# Substitutions in a minibinder against ribonuclease VapC

A loop proline was the landmark of this site on ribonuclease VapC from Hyphomicrobiales: both helices of the 63-residue starting binder rested against it. All structures and binding outcomes described here were computed predictions, and none was measured experimentally.

Target: MAYLLDVSVVIALIDRTHIGHDAANLWFADARPRGWATCPIVENGVVRIMSQSSYPNAQASPAVVAAALQQLCRLPAHEFWPDGLSLTSSTLFDLQALSSAHHVTDMYLLGLAAAHDGKLATFDRRLRTEAVQNGPQHIEIIA

Starting binder: LTEEEIRILQKMKNYEEKIEETKNRDMDDDDREDMLKFLRQELEILKDQLKEAIKRAARERNQ

This is the structural model for those sequences.
């Protein structure tokens, strides 16, 4: 049972000025030994978001952010999960339950976690789970 | 207001300012939409943290 970390959770682990930094690191210390993962969408998202001039916390160049992410991913029990899940052919997704383009990426990440028999770790208590089979069983809310 | 509440409110103001800056920034449309989604999601997390901080402050005053 492994945890796929969403973009915000990874950013919180890396960025000491993020308001969720302490909560994320406390959670991660307990969760990490069970297994944790990143995927292309999350890794790309972390670098792209933290390197924008509009990022409100410890903004840095893409190279600096990528190096910090690389160091995080060297911690024990890390796995990289390629995006090998198909939105259009997997039985995990209920396409009729997709209500907004804005939610598609979060739904995909939840599905990827479910496909690995794991959980998506997120701060977002409002993350929509109805489009993924057994979606509520595959989410971990960090308080 | 407690120090915790003030800190959270200041962070929320910062995110609101960054949202407005991002709406008006000359940047790639896809990058703009991704950043706005991130900032709005983060602002919602801060609102939840503020609600919890208000509850903690109220309990301490009643003790």
């Amino acid at each position: 049972m492994a945890y796929l970390l969403d973009v915000s959770v990874v950013i919180a682990l890396i960025d000491r000025t993020h308001i969720g930094h302490d909560a994320a690191n406390l959670w991660f210390a307990d969760a990490r030994p069970r297994g944790w993962a990143t995927c292309p969408i999350v890794e790309n998202g972390v670098v792209r978001i933290m390197s924008q001039s509009s990022y409100p916390n410890a903004q840095a160049s893409p190279a600096v952010v990528a190096a910090a992410l690389q160091q995080l991913c060297r911690l024990p029990a890390h796995e990289f999960w390629p995006d090998g899940l198909s939105l259009t052919s997997s039985t995990l997704f209920d396409l009729q339950a997709l209500s907004s383009a804005h939610h598609v990426t979060d739904m995909y990440l939840l599905g990827l976690a479910a496909a690995h028999d794991g959980k998506l770790a997120t701060f977002d208590r409002r993350l929509r789970t109805e489009a993924v089979q057994n979606g509520p069983q595959h989410i971990e809310i960090i308080a | 207001l407690t120090e915790e509440e003030i800190r959270i409110l200041q962070k929320m103001k910062n995110y609101e300012e960054k949202i407005e800056e991002t709406k008006n920034r000359d940047m790639d449309d896809d990058d703009r939409e991704d950043m706005l989604k991130f900032l709005r999601q983060e602002l919602e997390i801060l609102k939840d943290q503020l609600k919890e901080a208000i509850k903690r402050a109220a309990r301490e005053r009643n003790q």

The binder's first helix followed the target loop around that proline, Pro56. Its second helix ran from target Arg48, across Ile11, Ile49 and Tyr55, to Phe123 and Arg126. Each design was made from, and compared with, the best so far, called the parent.

## F38Y

Provided F38Y was present, the binder's hold was predicted to tighten. Either ring, on the second helix, lay against target Ser8, Ile11, Ile49 and Tyr55. The hydroxyl may have suited this patch's polar edge, although it formed no identified hydrogen bond. Binder Lys37 gained a bond to the backbone of target His102. The substitution was kept.

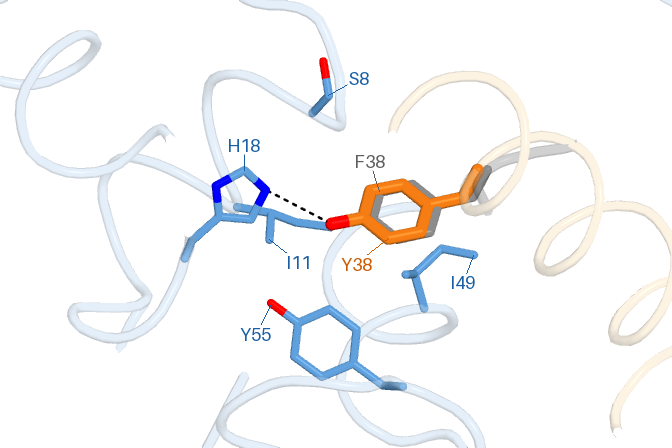
F38Y beside target Ser8, Ile11, Ile49 and Tyr55, with the old side chain gray, the new one orange and target residues blue. The close-ups each come from a single predicted structure, whose polar contacts are dashed; the text counts only contacts that most of the models share.

## K18T and D31Y

It seemed that K18T with D31Y left predicted affinity lower. On the first helix, the shorter threonine only grazed target Ser54 and Pro56, where lysine had packed. On the second, tyrosine gave up aspartate's salt bridge to target Arg48. Either loss could have mattered, and the parent stayed.

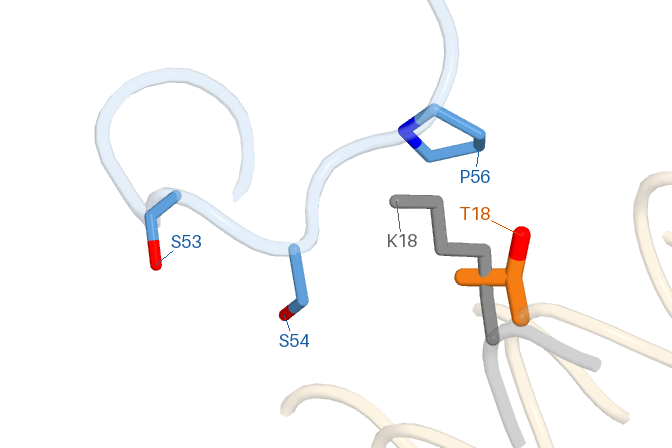
K18T near target Ser53, Ser54 and Pro56.

## N14K, D30G and A58E

The computed affinity of the N14K, D30G and A58E variant rose above the parent's. Binder Lys14 rested on target Pro56, which asparagine had only brushed. Position 30 remained marginal to target Arg48, and position 58 had no lasting contact. The added packing was a plausible but unisolated cause. All three were carried forward.

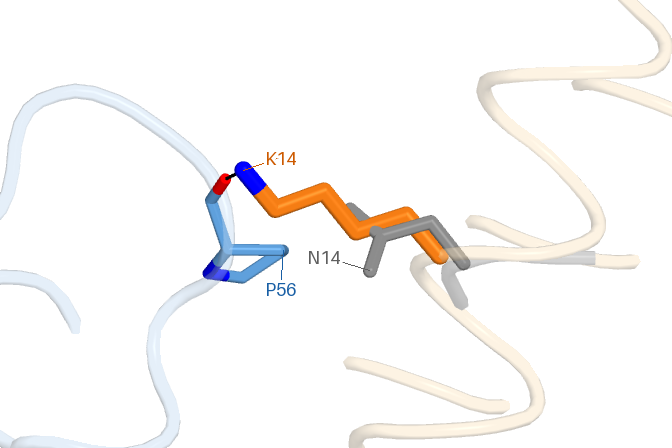
N14K beside target Pro56.

## R25W

With R25W installed, the design was modelled as an inferior binder. Arginine in the binder's connecting loop had hydrogen-bonded to target Ser53, whereas tryptophan hardly met it. A flexible polar side chain seemed to fit better here, and arginine stayed.

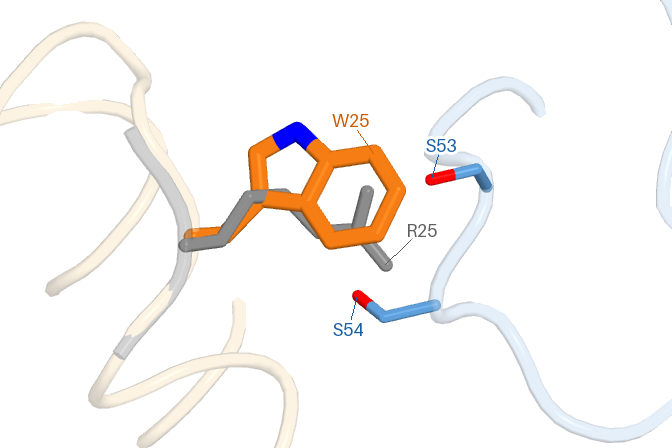
R25W near target Ser53 and Ser54.

## R25E, E42Q and E44R

Given R25E, E42Q and E44R, binding was expected to diminish. Binder Glu25 preserved the bond to target Ser53, but position 42 exchanged its hydrogen bond to target His18 for packing against Ile19. Binder Arg44 paired with target Asp124, yet lost a backbone hydrogen bond to target Arg126 and brought like charge near it. The set was dropped.

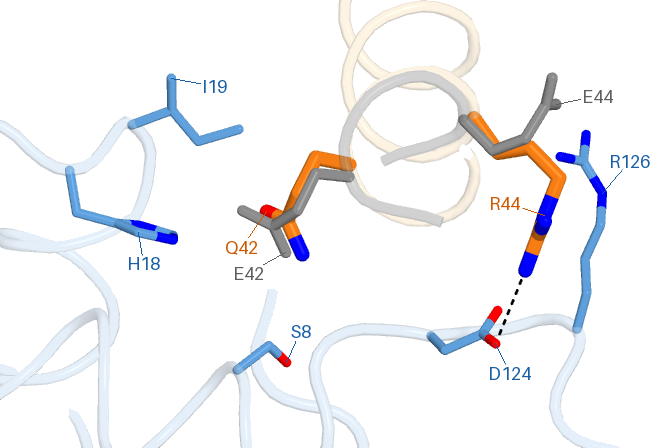
E42Q and E44R among target His18, Ile19, Asp124 and Arg126.

## E16R and Q41R

The verdict on E16R with Q41R was improved predicted affinity. Binder Gln41 had simply leaned on target Asp124, while arginine added salt bridges to both Asp106 and Asp124. Position 16 made no steady contact before or after, so charge pairing was the likelier explanation, though it was not tested alone. Both were kept.

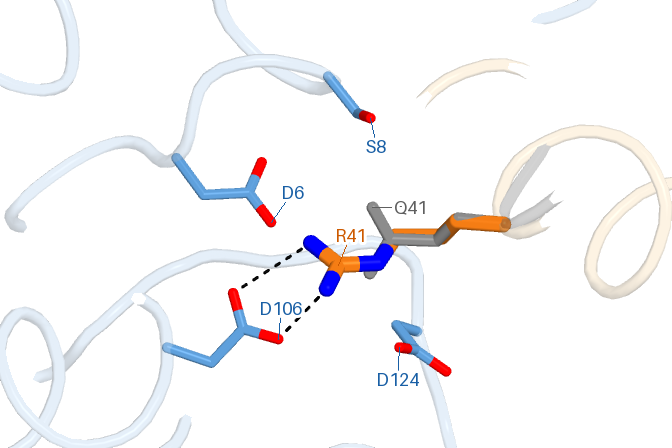
Q41R among target Asp6, Ser8, Asp106 and Asp124.

## K37Y and E42N

Provided K37Y and E42N were present, the modelled hold loosened greatly. Binder Tyr37 stayed against target His102 but hydrogen-bonded to Asp106 instead of the histidine's backbone. The shorter, neutral Asn42 of the binder lost glutamate's bonds to target Ser8 and His18. Neither was kept.

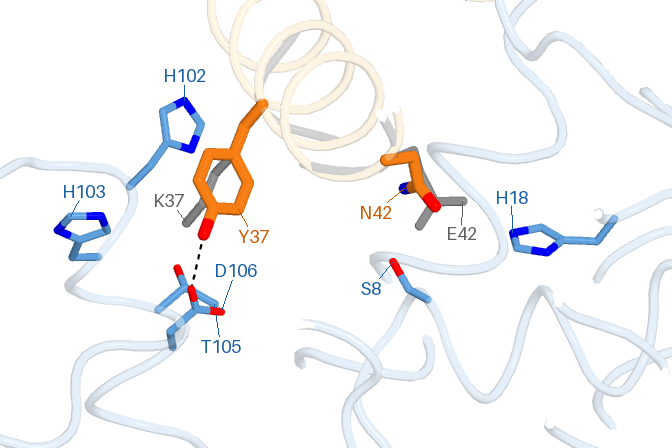
K37Y and E42N near target Ser8, His18, His102 and Asp106.

## T22E, K37Y and K51R

T22E, K37Y and K51R appeared to leave computed affinity lower. Binder Glu22 kept the bond to target Ser54, and binder Tyr37 repeated its exchange of partners. Binder Arg51 brought positive charge near target Arg125 and Arg126, a possible source of repulsion. The parent stood.

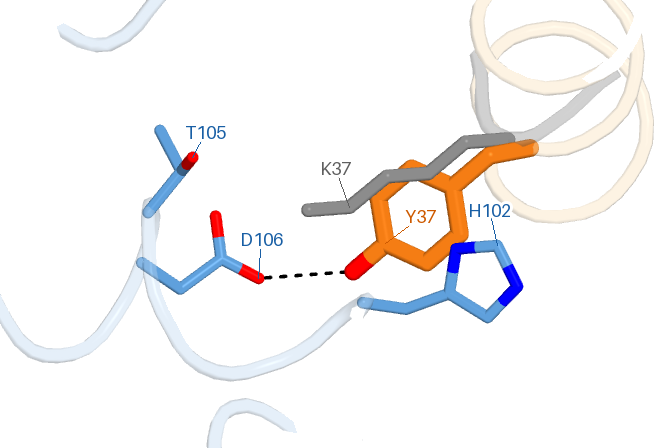
K37Y beside target His102, Thr105 and Asp106.

## L46M

The L46M variant's predicted affinity climbed above the parent's. Both side chains, on the second helix, packed against target Ile19. Flexible methionine may have fitted more comfortably, but the unchanged contacts did not explain the gain. This design became the parent.

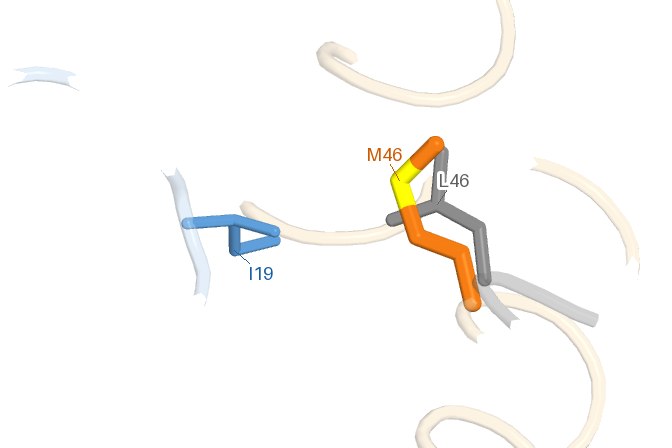
L46M beside target Ile19.

## M35W and I45L

With M35W and I45L installed, the binder was predicted to be far inferior. Tryptophan retained methionine's packing against target Ile49, Gln52 and Tyr55 and bonded to Ser54. However, binder Lys18, Thr22 and Arg25 lost contacts with target Ser53 or Ser54, suggesting that its bulk disturbed them. Binder Leu45 also lost touch with target Asp124. Both were discarded.

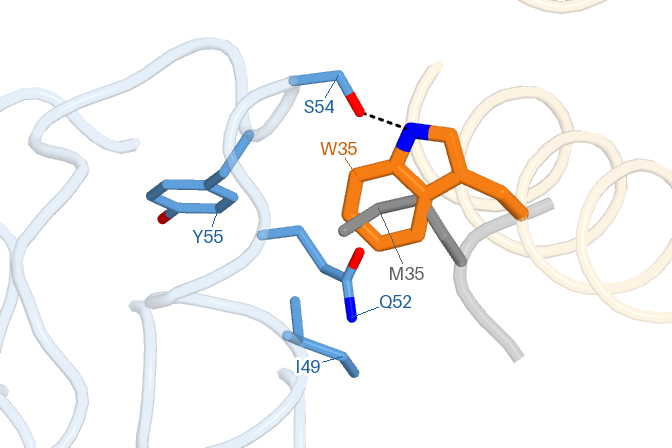
M35W among target Ile49, Gln52, Ser54 and Tyr55.

## E42D

Given E42D, much weaker binding was expected. Aspartate preserved the charge and the hydrogen bond to target His18 but, being a methylene shorter, missed target Ser8. This lone substitution suggested that reach mattered and that charge was not enough. Glutamate stayed.

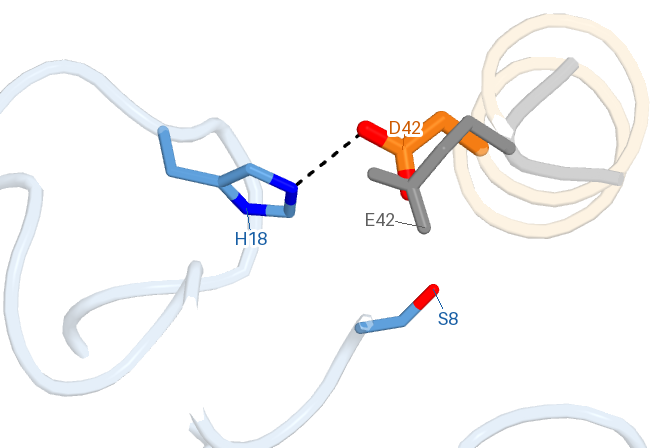
E42D beside target Ser8 and His18.

## Y38F and I45L

The result for Y38F with I45L was diminished predicted affinity. Binder Phe38 kept its hydrophobic partners but lost target Ser8, while binder Leu45 kept target Phe123 but again lost Asp124. This agreed with the earlier preference for tyrosine, although leucine could have shared the cost. The pair was dropped.

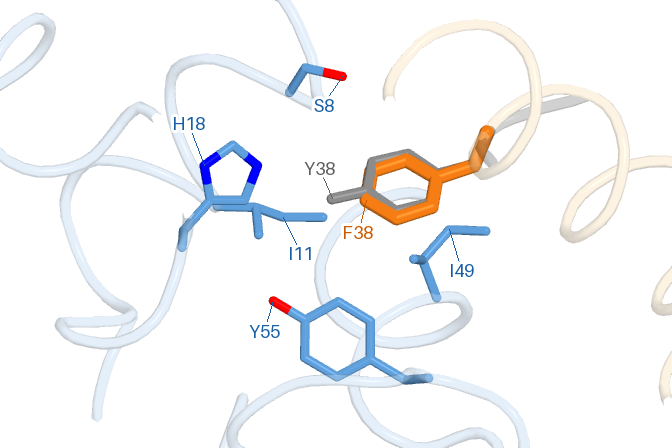
Y38F among target Ser8, Ile11, Ile49 and Tyr55.

## K37R

With K37R present, the binder's hold was predicted to stay about the same. Lysine had hydrogen-bonded to the backbone of target His102, and arginine bonded to the same residue. Either long, basic side chain seemed adequate, and the parent kept lysine.

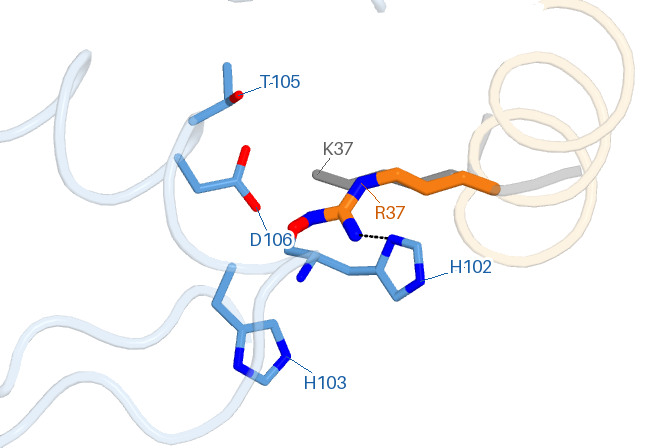
K37R near target His102, His103, Thr105 and Asp106.

## K11R and R41T

It seemed that K11R with R41T left modelled affinity lower. On the first helix, Arg11 maintained lysine's contacts with target Thr17 and Ile19 but lost the bond to Asn57. Binder Thr41 still touched target Asp124 but, being neutral, could not replace arginine's salt bridges. Neither was carried forward.

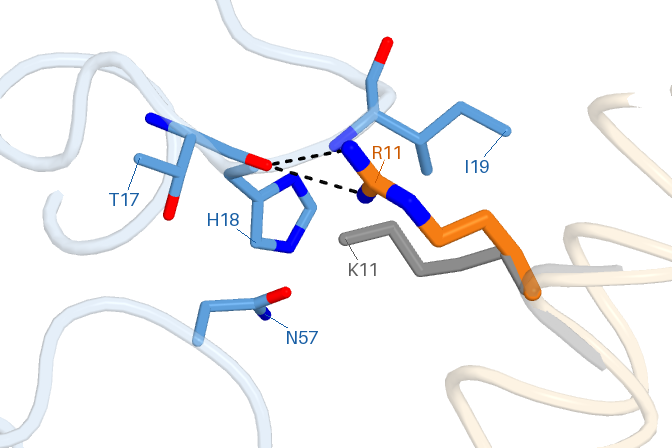
K11R near target Thr17, His18, Ile19 and Asn57.

## E52K

The E52K variant's computed affinity stayed roughly level with the parent's. Reversing this second-helix charge removed a salt bridge to target Arg125 and left only a glancing contact with Ala143. That bridge may have been dispensable, or offset by a new one between binder Lys37 and target Asp106. The parent stood.

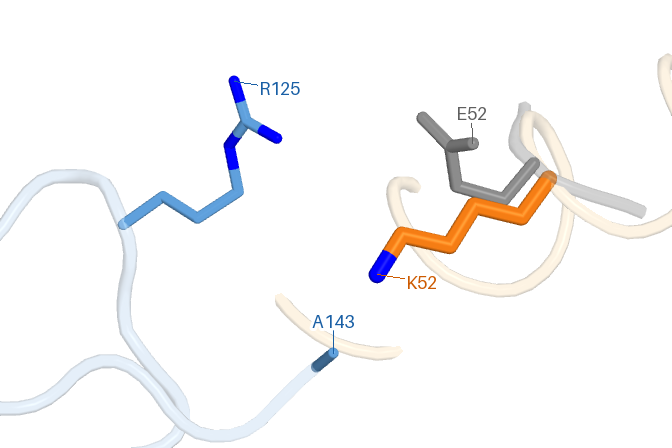
E52K near target Arg125 and Ala143.

## Y15H, R41I and I45M

With Y15H, R41I and I45M installed, the design was a poorer binder in the prediction. Binder His15 scarcely reached target Pro56 and lost tyrosine's bond to Asn57. Binder Ile41 offered packing without salt bridges, and binder Met45 left target Asp124 for His18 and Ile19 while keeping Phe123. The pose also shifted, obscuring individual effects. None was kept.

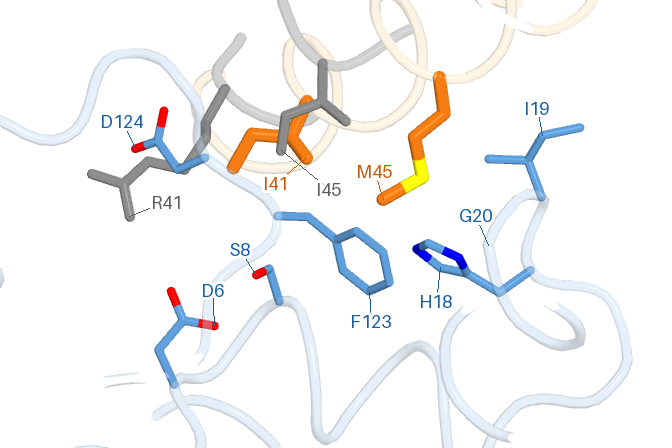
R41I and I45M among target His18, Ile19, Phe123 and Asp124.

## Y15T and E42Q

Given Y15T and E42Q, binding was expected to fall sharply. The binder's small Thr15 lost tyrosine's contacts with target Pro56 and Asn57. Binder Gln42 still bonded to target Ser8 and His18, so the cost may have come from the missing ring, the missing charge or both. The pair was discarded.

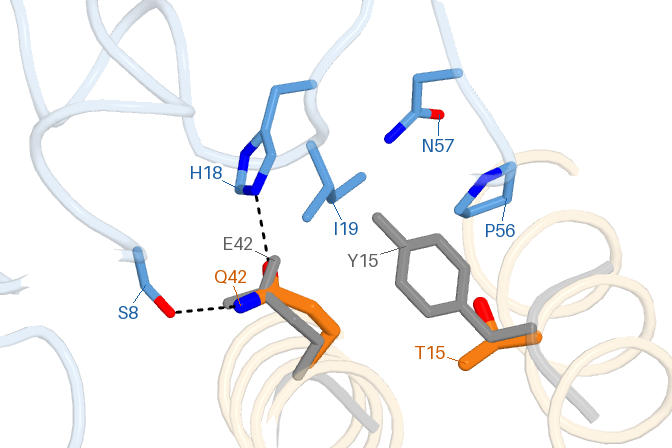
E42Q and Y15T near target Ser8, His18, Pro56 and Asn57.

## Y15W, D31E and E42S

The verdict on Y15W, D31E and E42S was greatly diminished predicted affinity. The original residues had engaged target Pro56 and Asn57, Arg48, and Ser8 and His18, respectively. The variant could not be placed reliably on the target, leaving no new contacts to interpret. The parent stayed.

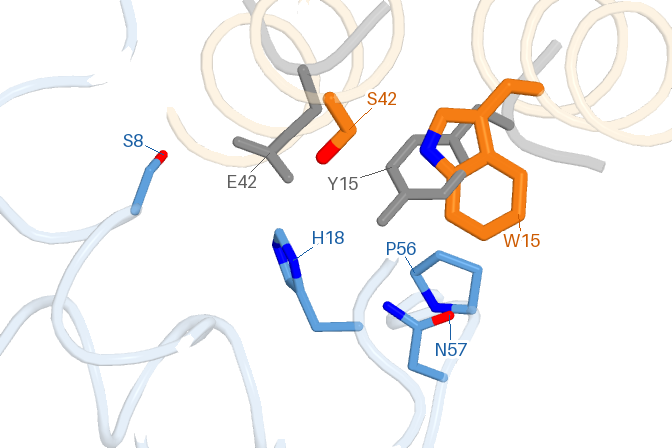
Y15W and E42S with target Ser8, His18, Pro56 and Asn57.

## The resulting binder

The best design overall was the one that added L46M to F38Y, N14K, D30G, A58E, E16R and Q41R. It was predicted to bind far better than the starting binder, with a confidently modelled interface.

Final binder: LTEEEIRILQKMKKYREKIEETKNRDMDDGDREDMLKYLRRELEIMKDQLKEAIKRAERERNQ

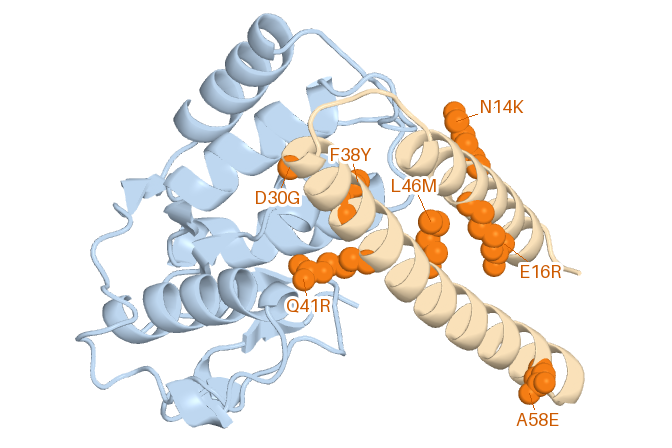
The whole final complex, with the target pale blue, the binder pale orange and side chains that differ from the start as orange spheres.

## What the target favored

On the binder's second helix, the predictions favored tyrosine at 38 against the patch around target Ile49, arginine at 41 facing target Asp106 and Asp124, and methionine at 46 against target Ile19. They also favored glutamate at 42, long enough to reach target Ser8 and His18. Every design that replaced it fared worse, although only aspartate was tested alone. Binder Met35 and Ile45 supplied further packing, while binder Asp31, Asp34 and Asp48 met the target's flanking arginines.

Along the target's Ser53 to Asn57 loop, the favored binder offered the ring of Tyr15, the long chains of Lys14 and Lys18, and hydrogen bonds from Lys11, Thr22 and Arg25. Arginine at 37 and lysine at 52 were tolerated. The predictions argued directly against shortening residue 42 or putting tryptophan at 25. Less directly, through combined substitutions, they argued against bulk at 35, replacing Tyr15 or Ile45, neutralizing Arg41, and bringing positive charge near target Arg125 and Arg126.